Side-chain swaps in a minibinder against a MoaD/ThiS family protein

The target was a MoaD/ThiS family protein from a Chloroflexota bacterium, with this sequence: MSISLHLYGTIAQHAGGKHIATLTIPLEGTTTVRELLARFSIPPEETGLVFINAVLHDLPGLHLSLDDPVHDGDHVGIFAADYVWPYQYRGGAPMSSKLAAYTQTHDYLRHRPREAQ

The minibinder started from this sequence: GEEEKKKFKKIEKELKEVGKEYNAKLKPSLKRDKNGKPYVDVLAEFRRKNGKLLRIRLLYPLYSEEDKEPVPIKELLKDFLDNQ

The predicted pose of the binder on its target:
């Protein structure tokens, strides 16, 4: 059992990359995004976008994905918070149920991230 | 500076090639944050594997803070696009 993990930006340094780390990670039982980050000593506050199987699970500053499960064969992409600020077209990226619900009840997508502060 | 403009011109050329390869509209622009640090703002529009259109704005520092080397924006963007 394994997943494909892609780390983008400065967080890649936790896994021996400089700006990108691409890894195959063995799984033993149930693993969450939180536990995956803990394996590499990545503080959650350093992460932004999280994609699992091309579904958006998290946005910078939210950290809603930490208890989301990852499974055998999953493709996980995690961005450093400093490298990426998404501006998404309405109806663009598919979202996890939790993120979709959050964005319907909060104005996150109207809150523009500051340019590289 | 002139070095920043030269590097940005290279990135523009690289992202034009990436746009052709991925059938994506990629519009990079060089900007500075409030501390004067240069970054590249990439407005990307492309069709995902499921056929759905995605528009996203990706901000990449031009240089790494740790080693002052150029951030490999082409490689980062291509890996991201390959996994959408």
């Amino acid at each position: 059992m394994s997943i494909s993990l892609h780390l983008y930006g400065t967080i890649a340094q936790h896994a021996g990359g400089k700006h990108i780390a691409t890894l195959t990670i063995p799984l033993e039982g149930t693993t969450t995004v939180r536990e995956l980050l803990a394996r590499f000593s990545i503080p959650p506050e350093e992460t932004g976008l999280v994609f699992i199987n091309a579904v958006l699970h998290d946005l910078p500053g939210l950290h809603l994905s930490l208890d989301d499960p990852v499974h055998d064969g999953d493709h996980v992409g995690i961005f450093a918070a400093d490298y990426v600020w998404p501006y998404q077209y309405r109806g663009g990226a598919p979202m996890s149920s939790k993120l979709a619900a959050y964005t319907q009840t909060h104005d996150y997508l109207r809150h523009r991230p500051r340019e590289a502060q | 500076g002139e070095e920043e403009k030269k590097k940005f011109k290279k990135i523009e050329k690289e992202l034009k090639e990436v746009g052709k390869e991925y059938n994506a509209k990629l519009k990079p622009s060089l900007k500075r944050d409030k501390n004067g640090k240069p970054y590249v703002d990439v407005l990307a529009e492309f069709r995902r594997k499921n056929g759905k259109l995605l528009r996203i704005r990706l901000l990449y520092p031009l240089y790494s803070e740790e080693d002052k080397e150029p951030v490999p924006i082409k490689e980062l963007l291509k890996d991201f696009l390959d996994n959408q």

All structures and binding effects here were computed predictions, and experiments might show something different.

The first design made the swap F80Y in the binder's second helix, with a predicted loss of binding. Neither version could be placed reliably on the target, so no contact explained the cost of the added hydroxyl. The starting design remained the parent sequence, the best so far and the basis for further swaps.

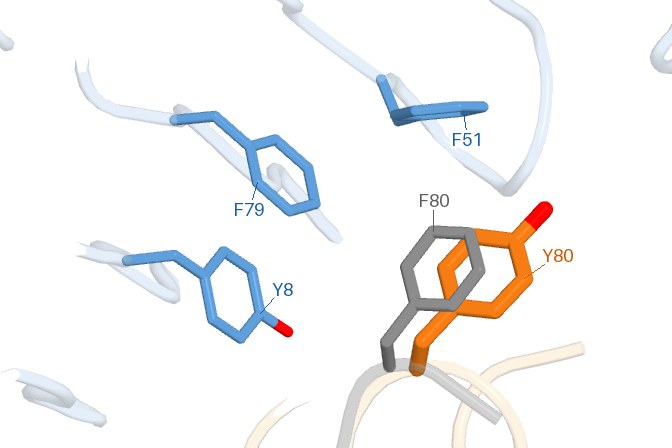
F80Y is shown with target Tyr8, Phe51 and Phe79, with the old side chain gray, the new one orange and the target's residues blue. Throughout, dashed lines are the polar contacts of just the one model drawn; the text follows the consensus of the predictions, so the two can differ.

At the same position, F80M was predicted to diminish binding. Trading the ring for a flexible side chain left the binder's placement uncertain, and Phe80 stayed.

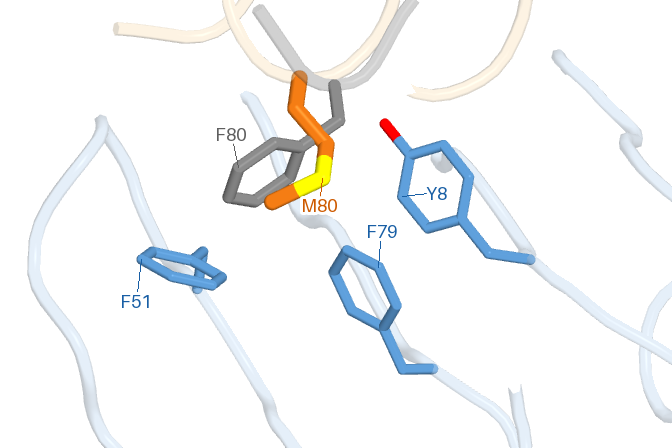
F80M is shown with target Tyr8, Phe51 and Phe79.

V71W put a bulky ring into a binder loop and gave a predicted loss. Again there were no trustworthy contacts to interpret, and the swap was dropped.

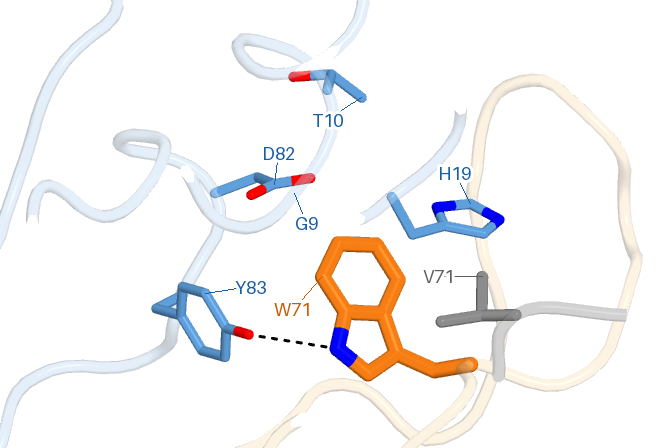
V71W appears with target residues including Thr10, His19 and Tyr83.

N83A, near the end of the binder's second helix, was predicted to diminish binding. It removed a polar amide, but with the docking still unsettled, the cause was unclear.

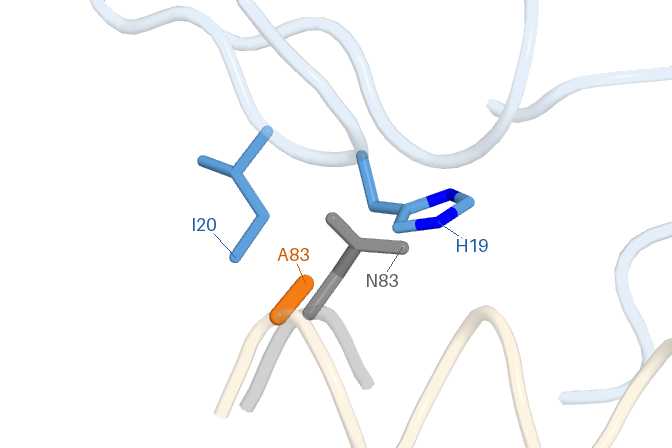
N83A appears with target His19 and Ile20, the old binder overlaid on the new pose.

Y60L, in the binder's third strand, brought a predicted gain. The binder now took up a credible position, with Leu60 just grazing target Tyr83. So light a contact hardly explained the gain, though removing the larger tyrosine may have let the strand settle against the target. This became the parent sequence.

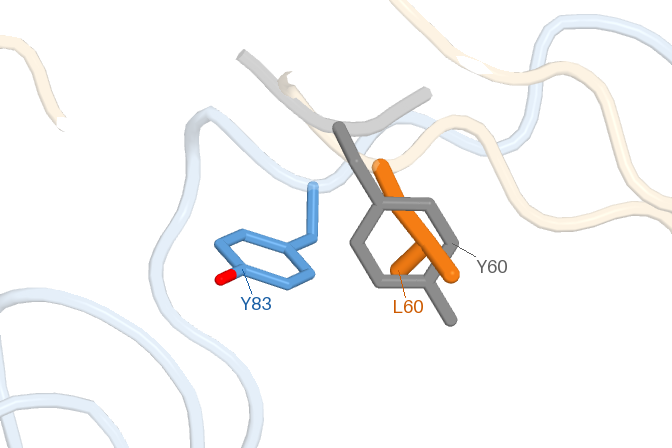
Y60L is shown beside target Tyr83.

The next design combined L54F in the third strand with L76I and N83H in the second helix, and was predicted to boost binding. Leu54 had rested against target Ala93, and the broader Phe54 also reached target Ala54 and Pro94. Ile76 kept target Tyr8 and Ile20 but let go of Tyr83. His83 lay against target His6 without the asparagine's hydrogen bonds to target His6 and His75, and binder Arg55 lost a backbone hydrogen bond to target Gly92. Wider nonpolar contact may have outweighed those losses, though no swap was tested alone. All three were carried forward.

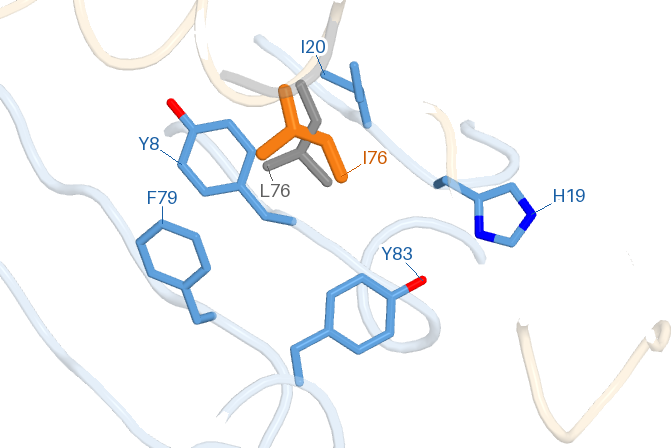
L76I is shown with target residues including Tyr8, Ile20 and Tyr83.

K7V in the first helix, N23E in a loop and L53M in the third strand together produced a large predicted gain. Binder positions 7 and 23 had no lasting contact with the target before or after, and Met53 only brushed target Gly91, where leucine had had no steady partner. Elsewhere, binder Arg55 moved a backbone hydrogen bond from target Ala93 to Gly91, binder Asp67 formed a salt bridge with target Lys18, and binder His83 reached target His75. Binder Arg48 lost its hydrogen bond to the backbone of target Asn53, and binder Phe54 left target Ala54. The benefit seemed indirect and could not be assigned to one swap. All three entered the parent sequence.

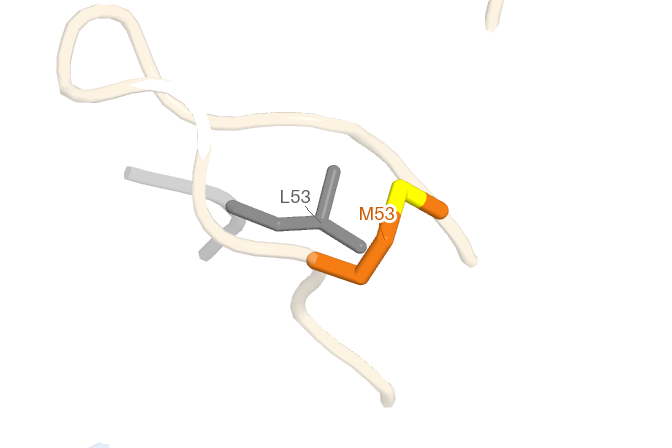
L53M is shown with no target residue near enough to draw.

R55F, L58K and L59V, all in the third strand, were predicted to diminish binding sharply. Phe55 met target Arg90, giving up the arginine's contact with target Tyr89 and backbone bond to Gly91. Leu58 had sat against target Phe79, whereas Lys58 only skimmed target Tyr83. Val59 lost the backbone bond to target Val84 and the contact with Pro86, merely grazing Asp82. A charge facing an aromatic patch may have helped unseat the strand. The parent sequence stood.

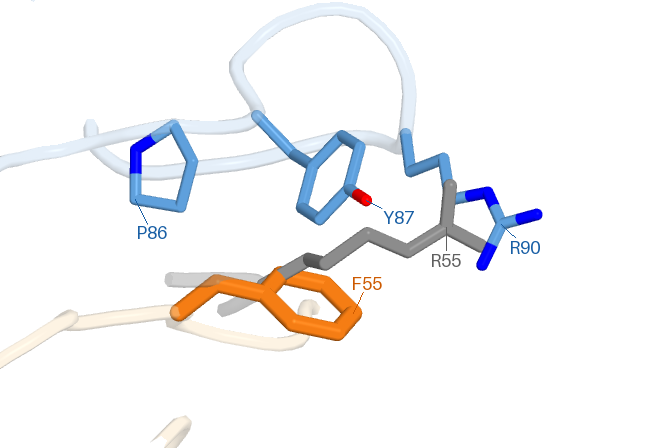
R55F appears with target Pro86, Tyr87 and Arg90, the old binder overlaid on the new pose.

The loop swap V71I gave a large predicted loss. Valine had lightly touched target Tyr83, and isoleucine added only a faint contact with target His19, too little to explain the result. Farther away, new contacts formed with target Phe51 and Gln13, but the salt bridge from binder Lys37 to target Asp82 disappeared. So did binder Leu43's contact with target Tyr89 and binder Arg55's bond to target Gly91. Val71 stayed.

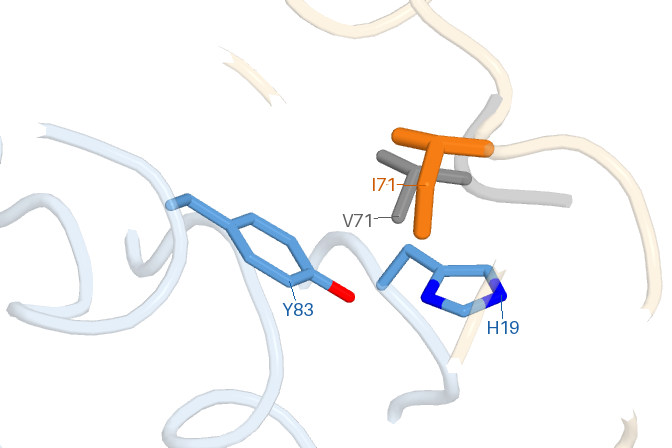
V71I is shown with target His19 and Tyr83.

Combining L59Y and P61L in the third strand with V71Q in the loop was predicted to diminish binding greatly. Tyr59 leaned on target Trp85 in place of Pro86 and lost the backbone bond to target Val84. Leu61 kept target Tyr83 but lost the proline's contact with Asp82. Gln71 gained a hydrogen bond to target His19, which apparently could not offset poorer strand pairing, as the bond to target Gly91 went too. None was kept.

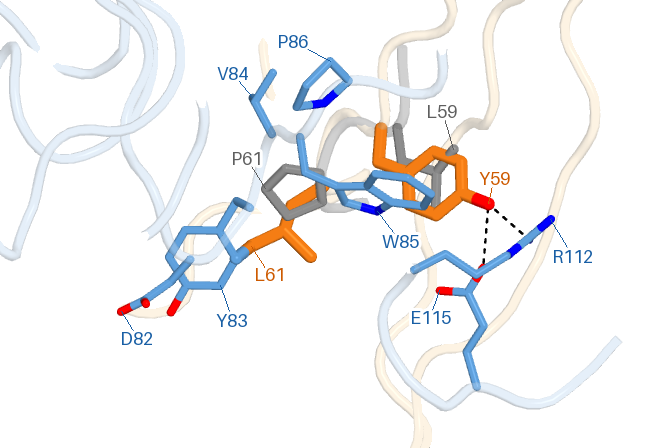
L59Y and P61L appear with target residues including Asp82 through Pro86.

F54Y in the third strand, with E65Y and D67E in the following loop, led to a large predicted loss. The local contacts explained little. Tyr54 still covered target Ala93 and Pro94, Glu67 still paired with target Lys18, and Tyr65 gave up only a glancing touch on target Asp82. The damage may have lain elsewhere, since binder Lys37, Arg55 and Ile56 lost their respective links to target Asp82, Gly91 and Trp85. The design was set aside.

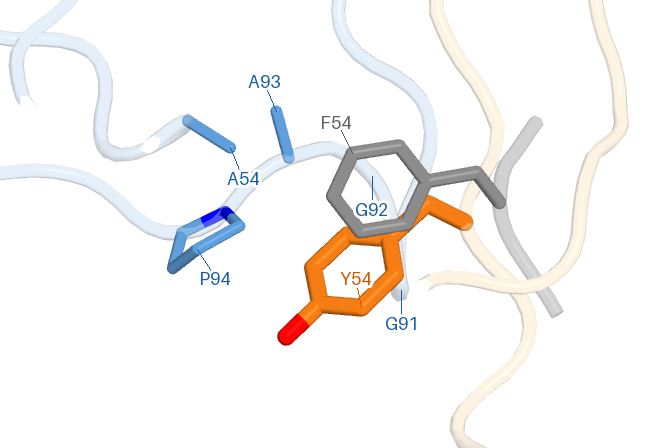
F54Y is shown with target residues including Ala54, Ala93 and Pro94.

F54G and P61A in the third strand, with F80Y in the second helix, were predicted to diminish binding markedly. Glycine had no side chain to cover target Ala93 and Pro94, and Tyr80 kept target Phe51 but lost Phe79. Ala61 left target Asp82 and made a backbone bond to target Tyr83. The binder shifted, also forming backbone bonds to target Ala93 and Trp85, but these seemed a poor substitute for the lost nonpolar contacts. The parent sequence was unchanged.

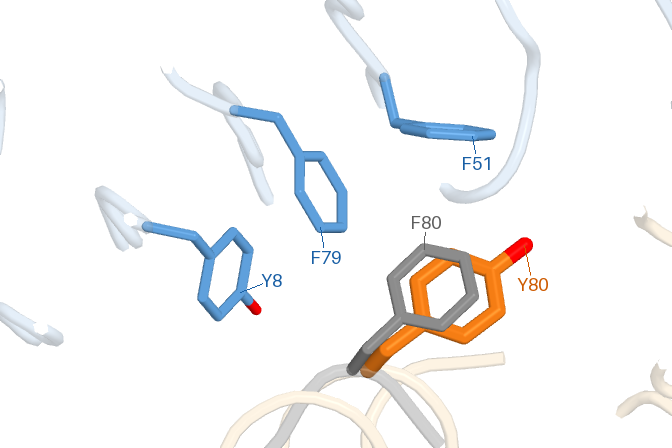
F80Y appears among target Tyr8, Phe51 and Phe79.

R48F in the second strand, with F54L and I56F in the third, came out as a predicted loss. Phe48 and Phe56 kept their predecessors' partners, target Ala54 and Trp85, while Leu54 held target Ala93 but no longer Pro94. Binder Lys52 picked up that proline, but binder Arg55 left target Tyr89 and moved its backbone bond from target Gly91 to Gly92. The new rings found no new partners, and the swaps were dropped.

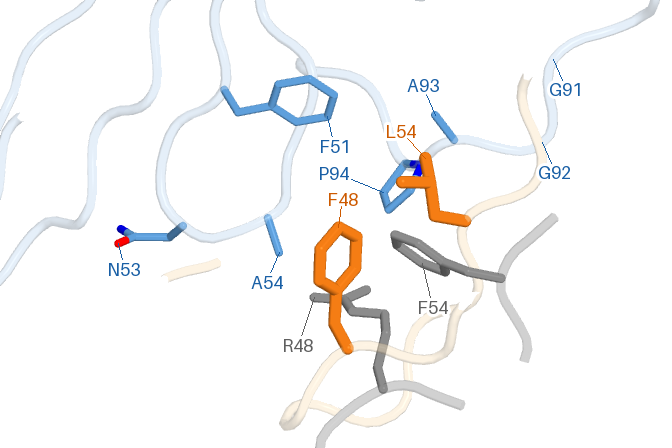
F54L and R48F appear with target residues including Ala54, Ala93 and Pro94.

On its own, the third-strand swap L59E was predicted to diminish binding. Glutamate preserved both the backbone bond to target Val84 and the contact with Pro86. Although binder Arg57 gained target Tyr87, binder Leu58 came away from target Phe79, and the links to target Asp82 and Gly91 broke. A carboxylate may have suited the proline's nonpolar ring less well than Leu59, which stayed.

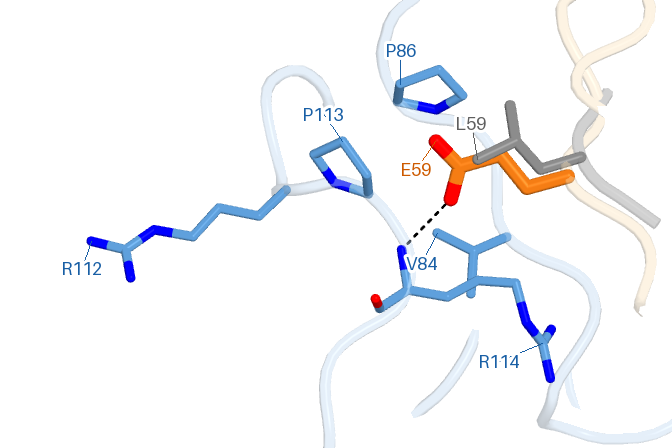
L59E is shown with target residues including Val84, Pro86 and Arg112.

For R55Y and P61R in the third strand, with S64H in the loop, the result was a large predicted loss. Tyr55 left target Tyr89 and bonded to the backbone of Ala93 instead of Gly91. Arg61 traded target Asp82 for Trp85 and a backbone bond to Tyr83. His64 pressed against target Thr10 and His19, which serine had only brushed, and reached target Tyr83 and Gln13. Yet binder Ile56 and Arg57 lost target Trp85 and Pro86, suggesting that added contacts could not repay a disturbed strand center. The design was not taken up.

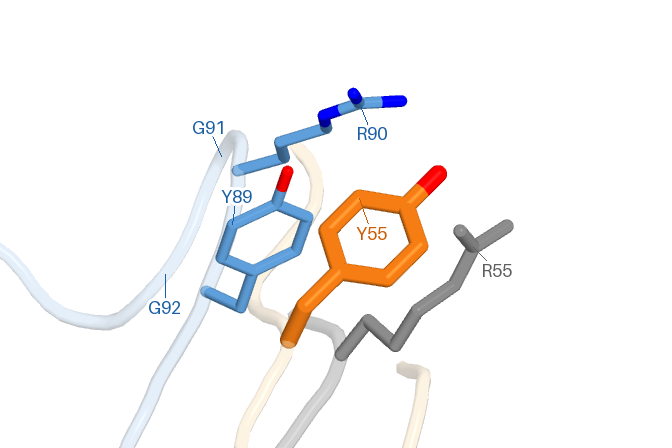
R55Y is shown with target Tyr89, Arg90, Gly91 and Gly92.

M53V, F54K and L59V, along the third strand, were predicted to diminish binding severely. Val53 lost the methionine's light touch on target Gly91, and Lys54 kept target Pro94 but not Ala93. Val59 retained its backbone bond and nestled against target Val84, Trp85 and Pro86, while binder Ile56 and Leu58 lost target Trp85 and Phe79. Lysine was plausibly a poor match for a nonpolar patch, though its effect was not isolated. These swaps were discarded.

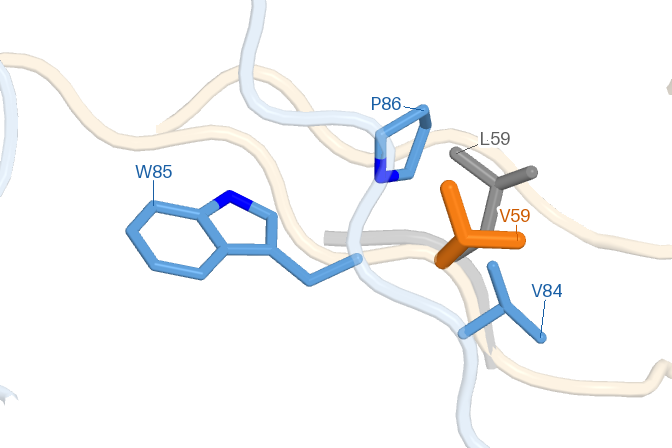
L59V is shown with target Val84, Trp85 and Pro86.

The best design overall carried K7V, N23E, L53M, L54F, Y60L, L76I and N83H. It had a confidently modelled interface and a large predicted gain over the start.

Its sequence was: GEEEKKVFKKIEKELKEVGKEYEAKLKPSLKRDKNGKPYVDVLAEFRRKNGKMFRIRLLLPLYSEEDKEPVPIKEILKDFLDHQ

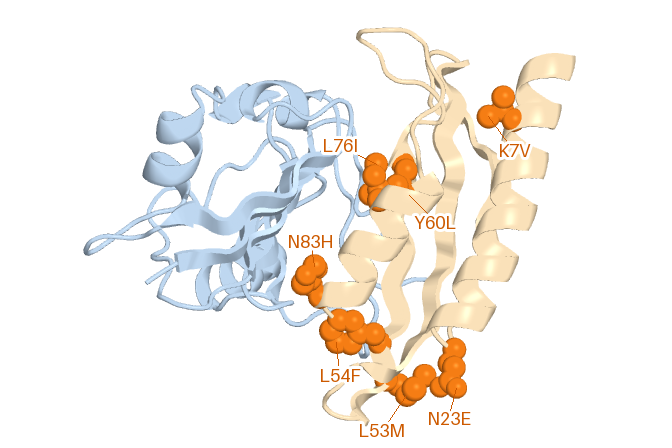
The final complex shows the target in pale blue and the binder in pale orange, with side chains changed from the start as orange spheres.

So what did this target want? The predictions favored a largely nonpolar binder strand, held by backbone hydrogen bonds from Arg55 to target Gly91 and from Leu59 to target Val84. Along it, they favored phenylalanine at 54 over target Ala93 and Pro94, and arginine at 55 against target Tyr89. Aliphatic side chains at 56, 58, 59 and 60 met the target's rings at Trp85, Phe79, Pro86 and Tyr83, respectively, with proline following at 61.

On the binder's second helix, the favored arrangement set Ile76 against target Tyr8 and Tyr83, Phe80 against target Phe51 and Phe79, and His83 against target His6 and His75, while Asp79 hydrogen-bonded to target His6 and Tyr8. Binder Asp67 and Glu69 supplied negative charge for target Lys18. Binder Lys37 paired with target Asp82, a bridge missing from every variant of the best design.

The predictions disfavored tyrosine at binder position 60, glutamate at 59, larger residues at 71, and tyrosine or methionine at 80. Less certainly, because the swaps came in groups, they argued against replacing Phe54, Arg55 or Pro61, or putting a charge at 58. Above all, they favored keeping the strand seated over adding contacts around it.